# A nanobody against a DUF3791 domain-containing protein

The surface this nanobody covers is mostly helical, with a short loop, and mixes aromatic, aliphatic and charged side chains. It belongs to a DUF3791 domain-containing protein from Oscillospiraceae. All structures and binding effects here come from computation, not experiment.

Target sequence: MSRETTEFVIYIINEVANTRGLYPSKVYKVMESTGCISKYLIPFYDVLHSMSSQSVVEDVLEYVTSRGESL

Starting nanobody: EVQLVESGGGLVQPGGSLRLSCTASGMIDIIKFMGWYRQAPGNQRELAATILSNGGTIYADSVKGRFTISRDKNTVYLQMNSLKPEDTAVYYCHLFVKLPSGIYDPYWGQGTQVTVSS

Here is the predicted structure of the unmutated complex.
């Protein structure tokens, strides 16, 4: 995983955490366990980093919620 | 189950043109984005072009000005003009959707070969 992709993943984790008032460690665990990081953020980095962070955060929340988690 | 059907690949001389198409079928609520990645032998799969649900487009720098992506309902088209040998690759349709169940999932086509050689 490239430096740019790693920085993007960390950035999105923190944006989700800030939006929902959660600890980043909880957000990371949920995003990791649902496959949001490995199957969505990393493979589509080239598309996602060009989108607004708000749009990506909303999609992440939908992604994890659809898999039975809550953030 | 969502299925992707790709077409339009082939062999073309440098400077030539090809038009790829990819149709998504199955039960889909929302297409979030749809487009094309490509993979040349020995390389990693890389973005070529994607169209977003709002109509916005994203292109790799290497194809800007030569490739045009467009969408009509569940079909995405890639017009590839001024083709170069370095455009030789397997082109994979990609799709990120919301299903009627509420699940968000990525899908990949099986790939279509584009070969640009003199």
């Amino acid at each position: 995983m490239s430096r740019e992709t790693t920085e993007f993943v960390i950035y999105i984790i923190n944006e989700v955490a800030n939006t929902r008032g959660l600890y980043p460690s909880k957000v990371y665990k949920v995003m990791e366990s649902t496959g949001c990081i490995s199957k969505y953020l990393i493979p589509f980095y080239d598309v996602l980093h060009s989108m607004s962070s708000q749009s990506v955060v909303e999609d992440v929340l939908e992604y994890v919620t659809s898999r039975g988690e809550s953030l | 189950e969502v299925q992707l059907v790709e077409s339009g690949g082939g062999l073309v001389q440098p400077g030539g043109s090809l038009r790829l198409s990819c149709t998504a079928s199955g039960m889909i609520d929302i297409i979030k984005f749809m487009g094309w990645y490509r993979q040349a032998p020995g390389n990693q799969r890389e973005l070529a072009a994607t169209i977003l649900s709002n109509g916005g487009t994203i292109y790799a720098d290497s194809v800007k000005g030569r490739f045009t992506i467009s969408r009509d309902k569940n079909t995405v088209y890639l017009q590839m003009n001024s083709l170069k040998p370095e455009d030789t690759a397997v082109y994979y349709c990609h799709l990120f959707v919301k299903l009627p169940s509420g699940i968000y999932d990525p899908y990949w086509g099986q790939g279509t070969q584009v070969t640009v050689s003199s």

Numbering runs sequentially along each chain, without an antibody scheme. Mutations are always in the binder, and the residues they touch are the target's. Each variant is built on and compared with the template, the best design so far.

## 1. I103L + Y104L

In the binder's CDR3, Ile103 grazes the target's Ser66 and Arg67, while Tyr104 packs on Glu62 and Tyr63 and makes a backbone hydrogen bond to Arg67. Is predicted binding tighter, looser or the same?

Much tighter, and this becomes the template. Leu103 settles against Ser66 and Arg67, Leu104 keeps the tyrosine's contacts and adds Asp59, and the binder's Lys98 gains a salt bridge to Glu62. The leucines probably fit this helical face more closely.

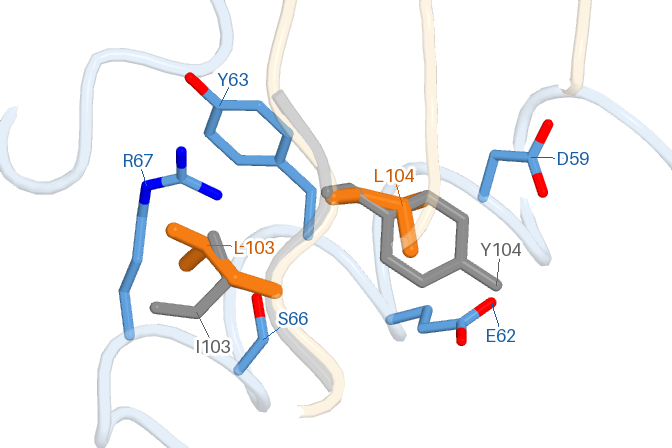
Y104L and I103L beside the target's Asp59, Glu62, Tyr63, Ser66 and Arg67, with old side chains gray, new ones orange and target residues blue. Only one of the repeated predictions is pictured each time, with dashes for its possible hydrogen bonds; the description keeps to bonds found in a majority of the models.

## 2. K32L + L103M

Lys32 in CDR1 forms salt bridges with Asp59 and Glu62, and Leu103 rests on Ser66 and Arg67. Does computed binding go up, go down or stay flat?

Down. Leu32 finds no lasting partner, and Met103 keeps only Arg67. Removing a positive charge beside acidic residues plausibly contributes.

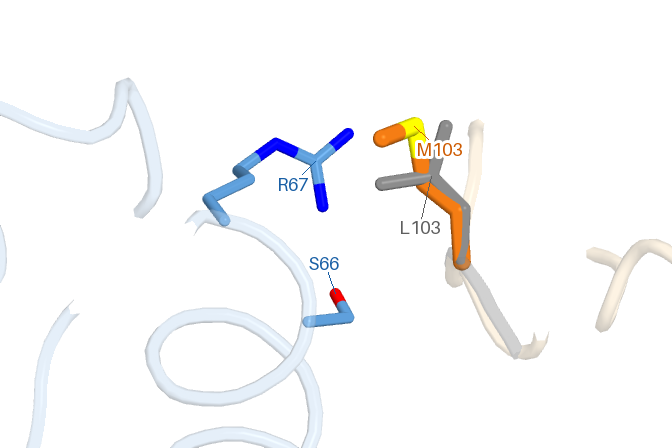
L103M with the target's Ser66 and Arg67.

## 3. L52F + L95M

Leu52 in CDR2 brushes Val47 and Met51, and Leu95 in CDR3 brushes Phe44. Would these mutations be expected to help or hurt?

Hurt. Phe52 packs on Val47 and Met51, but Met95 has no stable contact, and the binder's Ile58 and Leu104 lose Val47 and Asp59, respectively. The new bulk may displace existing packing.

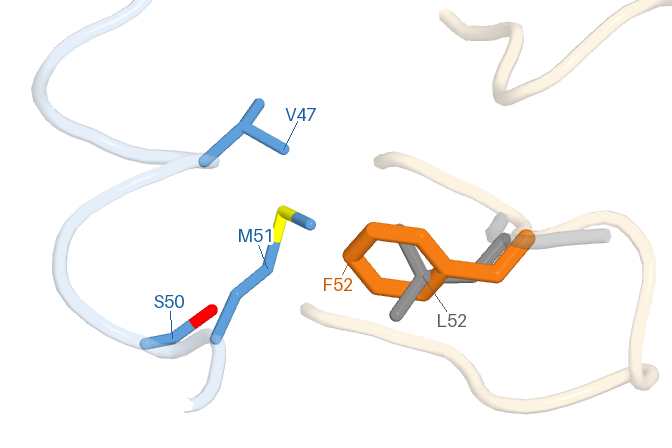
L52F with the target's Val47, Ser50 and Met51.

## 4. F33L + G102W

Phe33 in CDR1 lies against Tyr40, Phe44, Val47 and Leu48, while Gly102 in CDR3 hardly reaches Glu62 and Ser66. Does this pair favor or disfavor predicted binding?

It strongly disfavors it, and no reliable bound structure emerges. Leucine may underfill the hydrophobic patch, or tryptophan may crowd the loop.

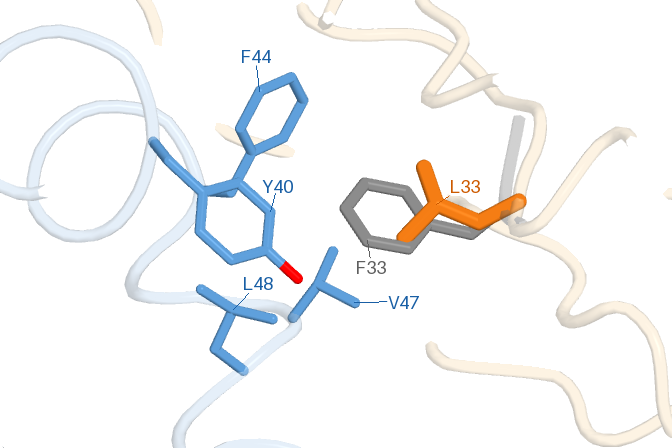
F33L with the target's Tyr40, Phe44, Val47 and Leu48.

## 5. F33L + G102D

Phe33 again starts on its hydrophobic patch, and Gly102 near Glu62 and Ser66. True or false: this variant is predicted to outperform the template?

False, it falls far short, again without a trustworthy pose. The shared F33L is a suspect, but both variants also remove a glycine that the loop may need for flexibility.

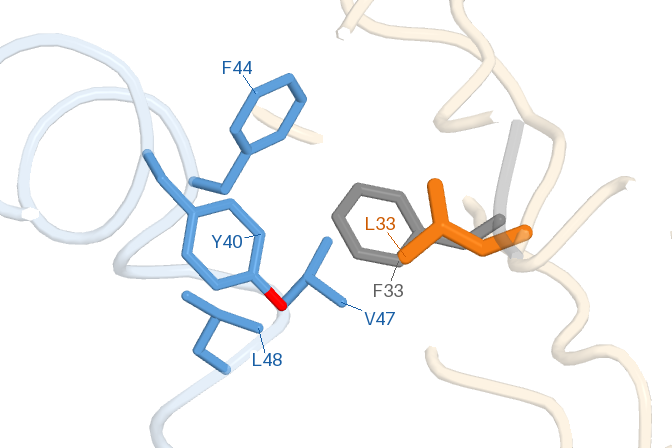
F33L amid the target's Tyr40, Phe44, Val47 and Leu48.

## 6. S53G + P106V

Ser53 in CDR2 has no regular partner, and Pro106 in CDR3 packs on Lys39 and Phe44. Is binding estimated to improve, suffer or hold?

It likely improves, giving a new template. Val106 packs on Tyr40 and Phe44, and the binder's Phe96 gains Asp59. Valine may suit the aromatic patch, although Gly53 could also help without touching the target.

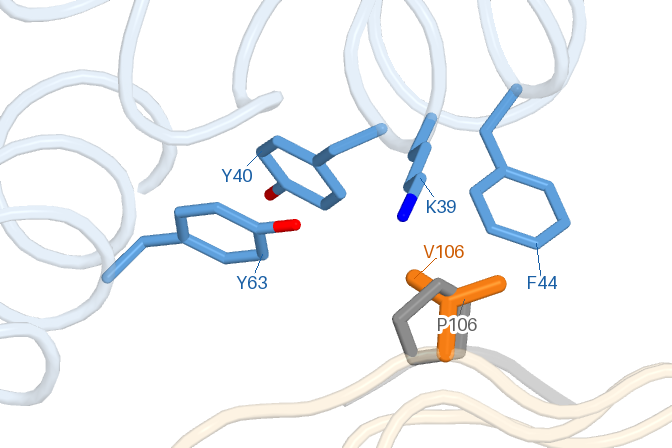
P106V with the target's Lys39, Tyr40, Phe44 and Tyr63.

## 7. L103N + L104F

Leu103 lies on Ser66 and Arg67, and Leu104 packs on Asp59, Glu62 and Tyr63. What is the predicted verdict: tighter, looser or the same?

Much looser. Asn103 keeps only Ser66, Phe104 loses Asp59 and Tyr63, and the binder's Lys98 loses its salt bridge. The backbone bond to Arg67 survives, so poorer side-chain fit is the likelier cause.

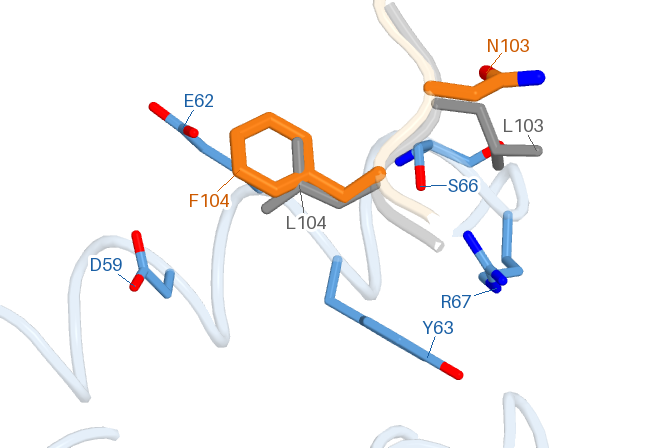
L104F and L103N with the target's Asp59, Glu62, Tyr63, Ser66 and Arg67.

## 8. I58A + D105E

Ile58 in CDR2 packs on Val47, and Asp105 in CDR3 forms a salt bridge with Arg67. Is modelled binding up, down or flat?

Down. Glu105 preserves the bridge, but Ala58 no longer reaches the target. Lost hydrophobic contact is the simplest explanation, though the longer acid may also cost something.

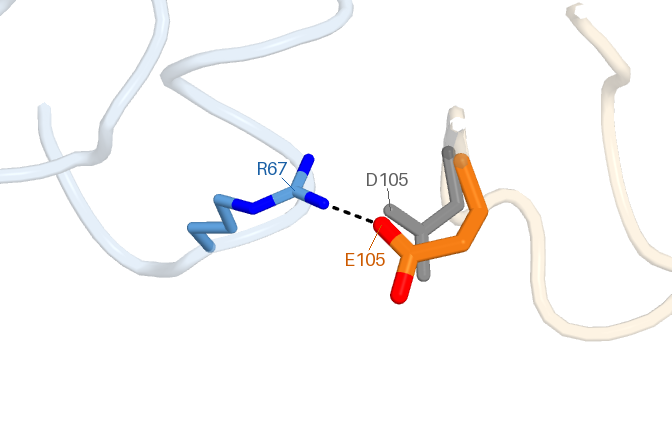
D105E with the target's Arg67.

## 9. K32A + K98Y

Lys32 pairs with Asp59, and Lys98 in CDR3 with Glu62. Should replacing both help or hurt the predicted interaction?

Hurt, badly enough that no dependable pose is found. The lysines probably help orient the binder by complementing the acidic helix.

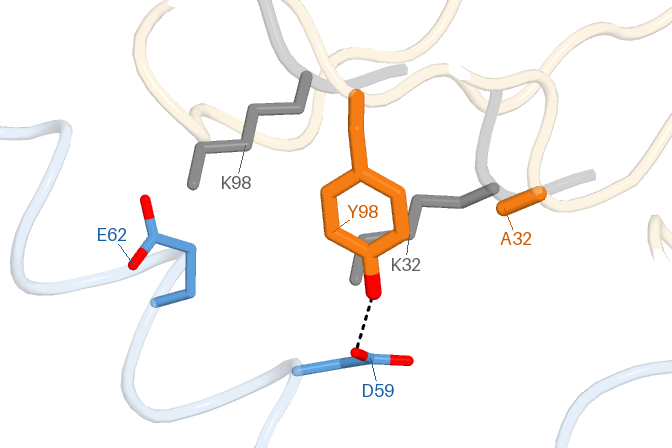
K98Y and K32A with the target's Asp59 and Glu62.

## 10. I58N + K98L

Ile58 covers Val47, and Lys98 bridges to Glu62. Are these mutations computed to favor or disfavor binding?

They strongly disfavor it. Asn58 hydrogen-bonds to the backbone of Asp46, while Leu98 makes no steady contact. The new bond apparently cannot repay the lost packing and charge pairing.

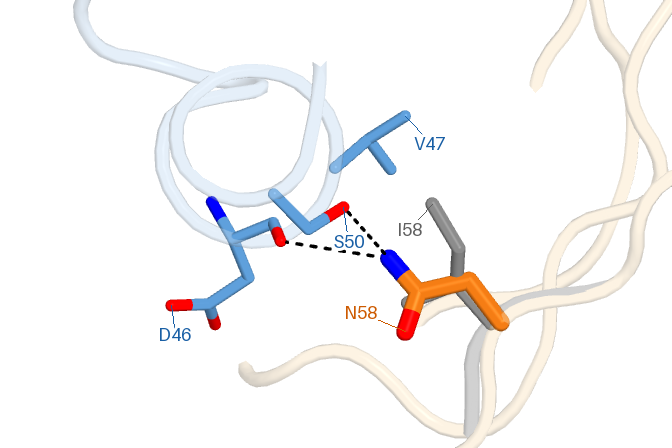
I58N with the target's Asp46, Val47 and Ser50.

## 11. L103I + L104Y

Leu103 contacts Ser66 and Arg67, and Leu104 spans Asp59, Glu62 and Tyr63. True or false: restoring the starting residues beats the template in predicted binding?

False, by a wide margin. Ile103 only skims the target, Tyr104 misses Asp59, and the binder's Lys98 loses its bridge to Glu62. This mirrors variant 1 and supports the leucines as a pair, without separating their contributions.

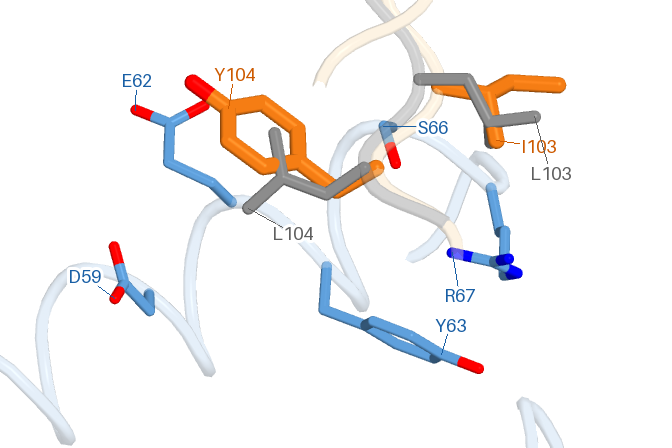
L104Y and L103I with the target's Asp59, Glu62, Tyr63, Ser66 and Arg67.

## 12. L52M + F96Y

Leu52 grazes Val47, and Phe96 in CDR3 packs on Tyr40, Asp59 and Tyr63. Would you expect binding to be improved, impaired or maintained?

Likely much impaired. Met52 has no stable contact. Tyr96 hydrogen-bonds to Asp59, but the binder's Leu104 loses Asp59 and its Val106 loses Tyr40. Accommodating the hydroxyl may disturb neighboring packing.

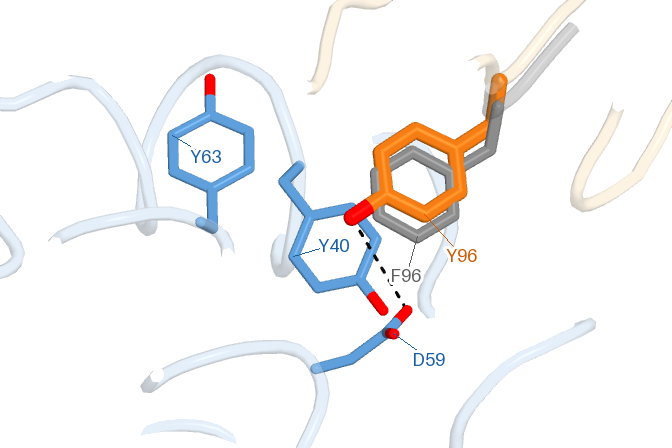
F96Y with the target's Tyr40, Asp59 and Tyr63.

## 13. F33V + L104N

Phe33 covers Tyr40, Phe44, Val47 and Leu48, while Leu104 lies along Asp59, Glu62 and Tyr63. Is the modelled interaction tighter, looser or unchanged?

Far looser, with no credible bound arrangement. Shrinking one hydrophobic side chain and making another polar probably weakens both patches together.

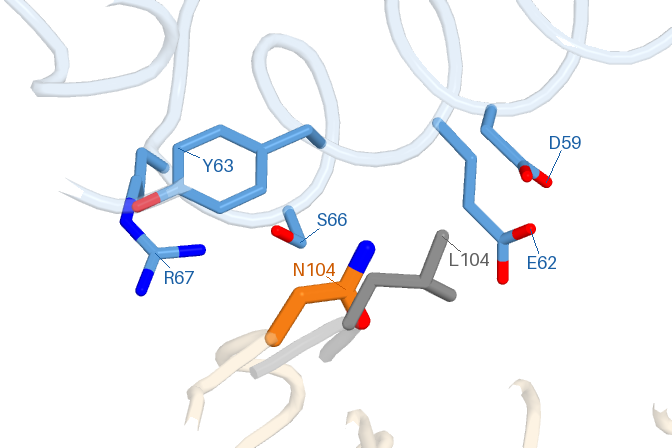
L104N with the target's Asp59, Glu62, Tyr63, Ser66 and Arg67.

## 14. F33M + H94Y

Phe33 and CDR3's His94 both touch Phe44, with Phe33 also reaching Tyr40, Val47 and Leu48. Does predicted binding rise, fall or stay flat?

It falls. Tyr94 keeps Phe44, but Met33 loses Tyr40 and Leu48, and some CDR3 packing disappears. A flexible chain may cover this patch less well than a phenyl ring.

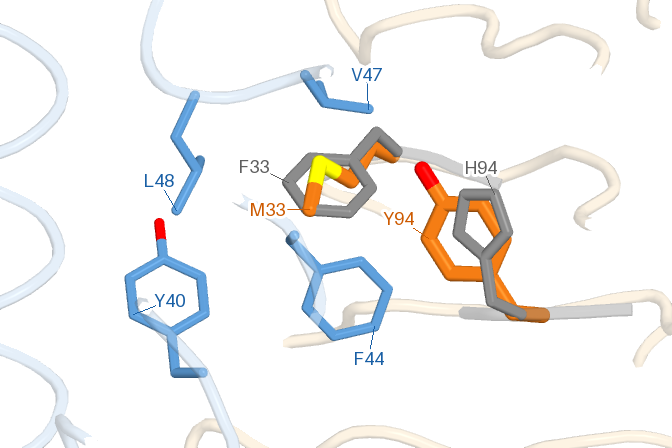
F33M and H94Y with the target's Tyr40, Phe44, Val47 and Leu48.

## 15. L52F + F96W

Leu52 makes glancing contact with Val47, and Phe96 meets Tyr40, Asp59 and Tyr63. Are larger side chains predicted to help or hurt?

Hurt, considerably. Phe52 gains packing on Val47 and Met51, but Trp96 loses Asp59, and the binder's Phe33 loses Tyr40. Crowding is plausible, though either mutation could be responsible.

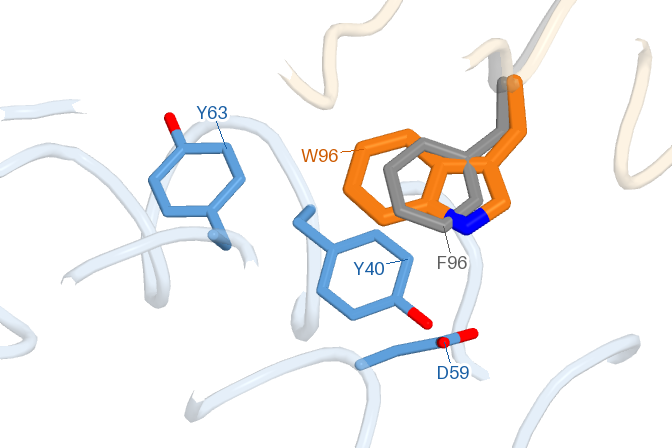
F96W with the target's Tyr40, Asp59 and Tyr63.

## 16. K32R + I58Q

Lys32 pairs with Asp59, and Ile58 rests on Val47. Does the prediction favor or disfavor these replacements?

It disfavors them. Yet Arg32 bridges to Asp59 and Glu62, and Gln58 both packs on Val47 and hydrogen-bonds to its backbone. The contacts do not explain the decline.

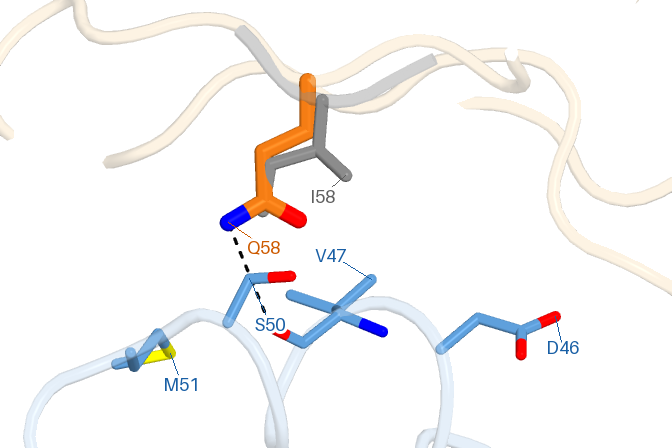
I58Q with the target's Asp46, Val47, Ser50 and Met51.

## 17. F33W + F96V

Phe33 sits on Tyr40, Phe44, Val47 and Leu48, and Phe96 on Tyr40, Asp59 and Tyr63. True or false: this variant should outperform the template in modelled binding?

False, it does far worse. Trp33 adds Met51, but Val96 trades Asp59 and Tyr63 for Phe44, and the binder's Leu104 also loses Tyr63. Extra bulk at one position apparently cannot replace a ring at the other.

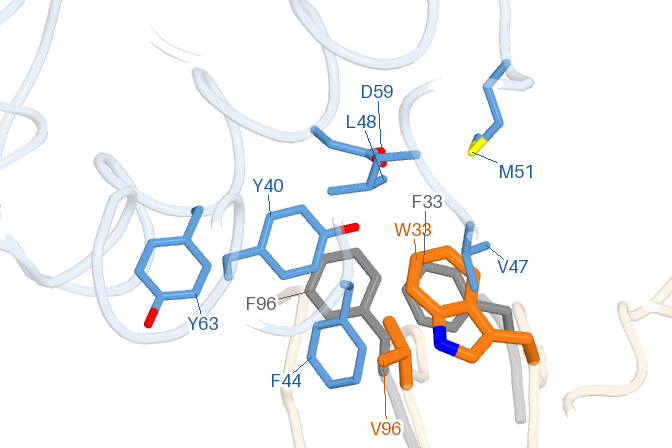
F33W and F96V with the target's Tyr40, Phe44, Val47, Leu48, Met51, Asp59 and Tyr63.

## 18. N54D + V97A

Neither Asn54 in CDR2 nor Val97 in CDR3 touches the target consistently. Does this pair improve, impair or maintain estimated binding?

It likely improves it, and becomes the template. The new residues make no steady contact either, but the binder's Lys32 now packs on Asp59 and also bridges to Glu62. That bridge appears in poorer variants too, so the cause is uncertain, perhaps a change in loop shape.

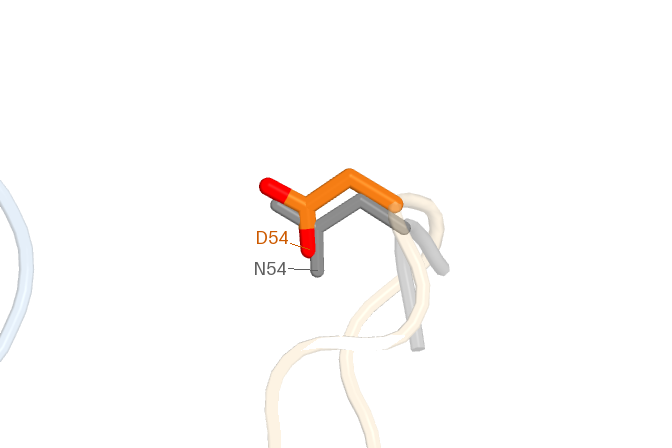
N54D, with no target residue close enough to be drawn.

## What this target wants from a binder

The best design is variant 18, carrying I103L + Y104L, S53G + P106V and N54D + V97A. Its interface is confidently modelled, and its predicted binding is far better than the starting nanobody's.

Final sequence: EVQLVESGGGLVQPGGSLRLSCTASGMIDIIKFMGWYRQAPGNQRELAATILGDGGTIYADSVKGRFTISRDKNTVYLQMNSLKPEDTAVYYCHLFAKLPSGLLDVYWGQGTQVTVSS

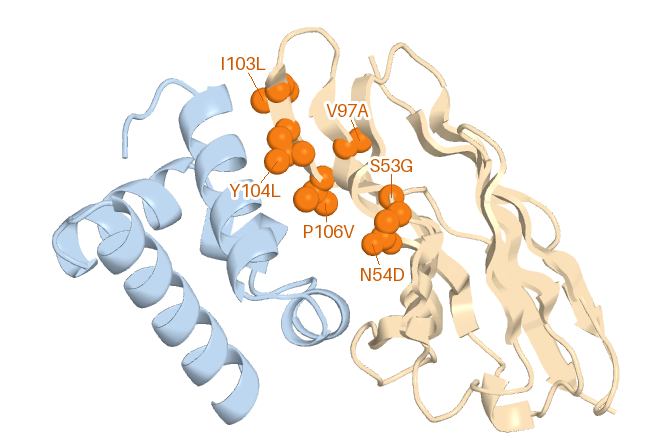
The final complex, with the target pale blue, the binder pale orange and side chains that differ from the start as orange spheres.

The predictions favor hydrophobic cover for the target's Tyr40, Phe44, Val47, Leu48 and Tyr63: phenylalanines at binder positions 33 and 96, isoleucine at 58 and valine at 106. The binder's Tyr37, His94 and Trp108 also surround Phe44, while leucines at 103 and 104 fit along the helix from Asp59 to Arg67. Charges should be complementary, with the binder's Lys32 and Lys98 facing Asp59 and Glu62, and its Asp105 facing Arg67.

The predictions argue against removing those lysines, resizing the phenylalanines, putting rings at 52 or 104, or trading hydrophobic packing for a polar contact. Because the mutations come in pairs, these preferences are inferences about individual positions, and an added contact alone is no assurance of better predicted binding.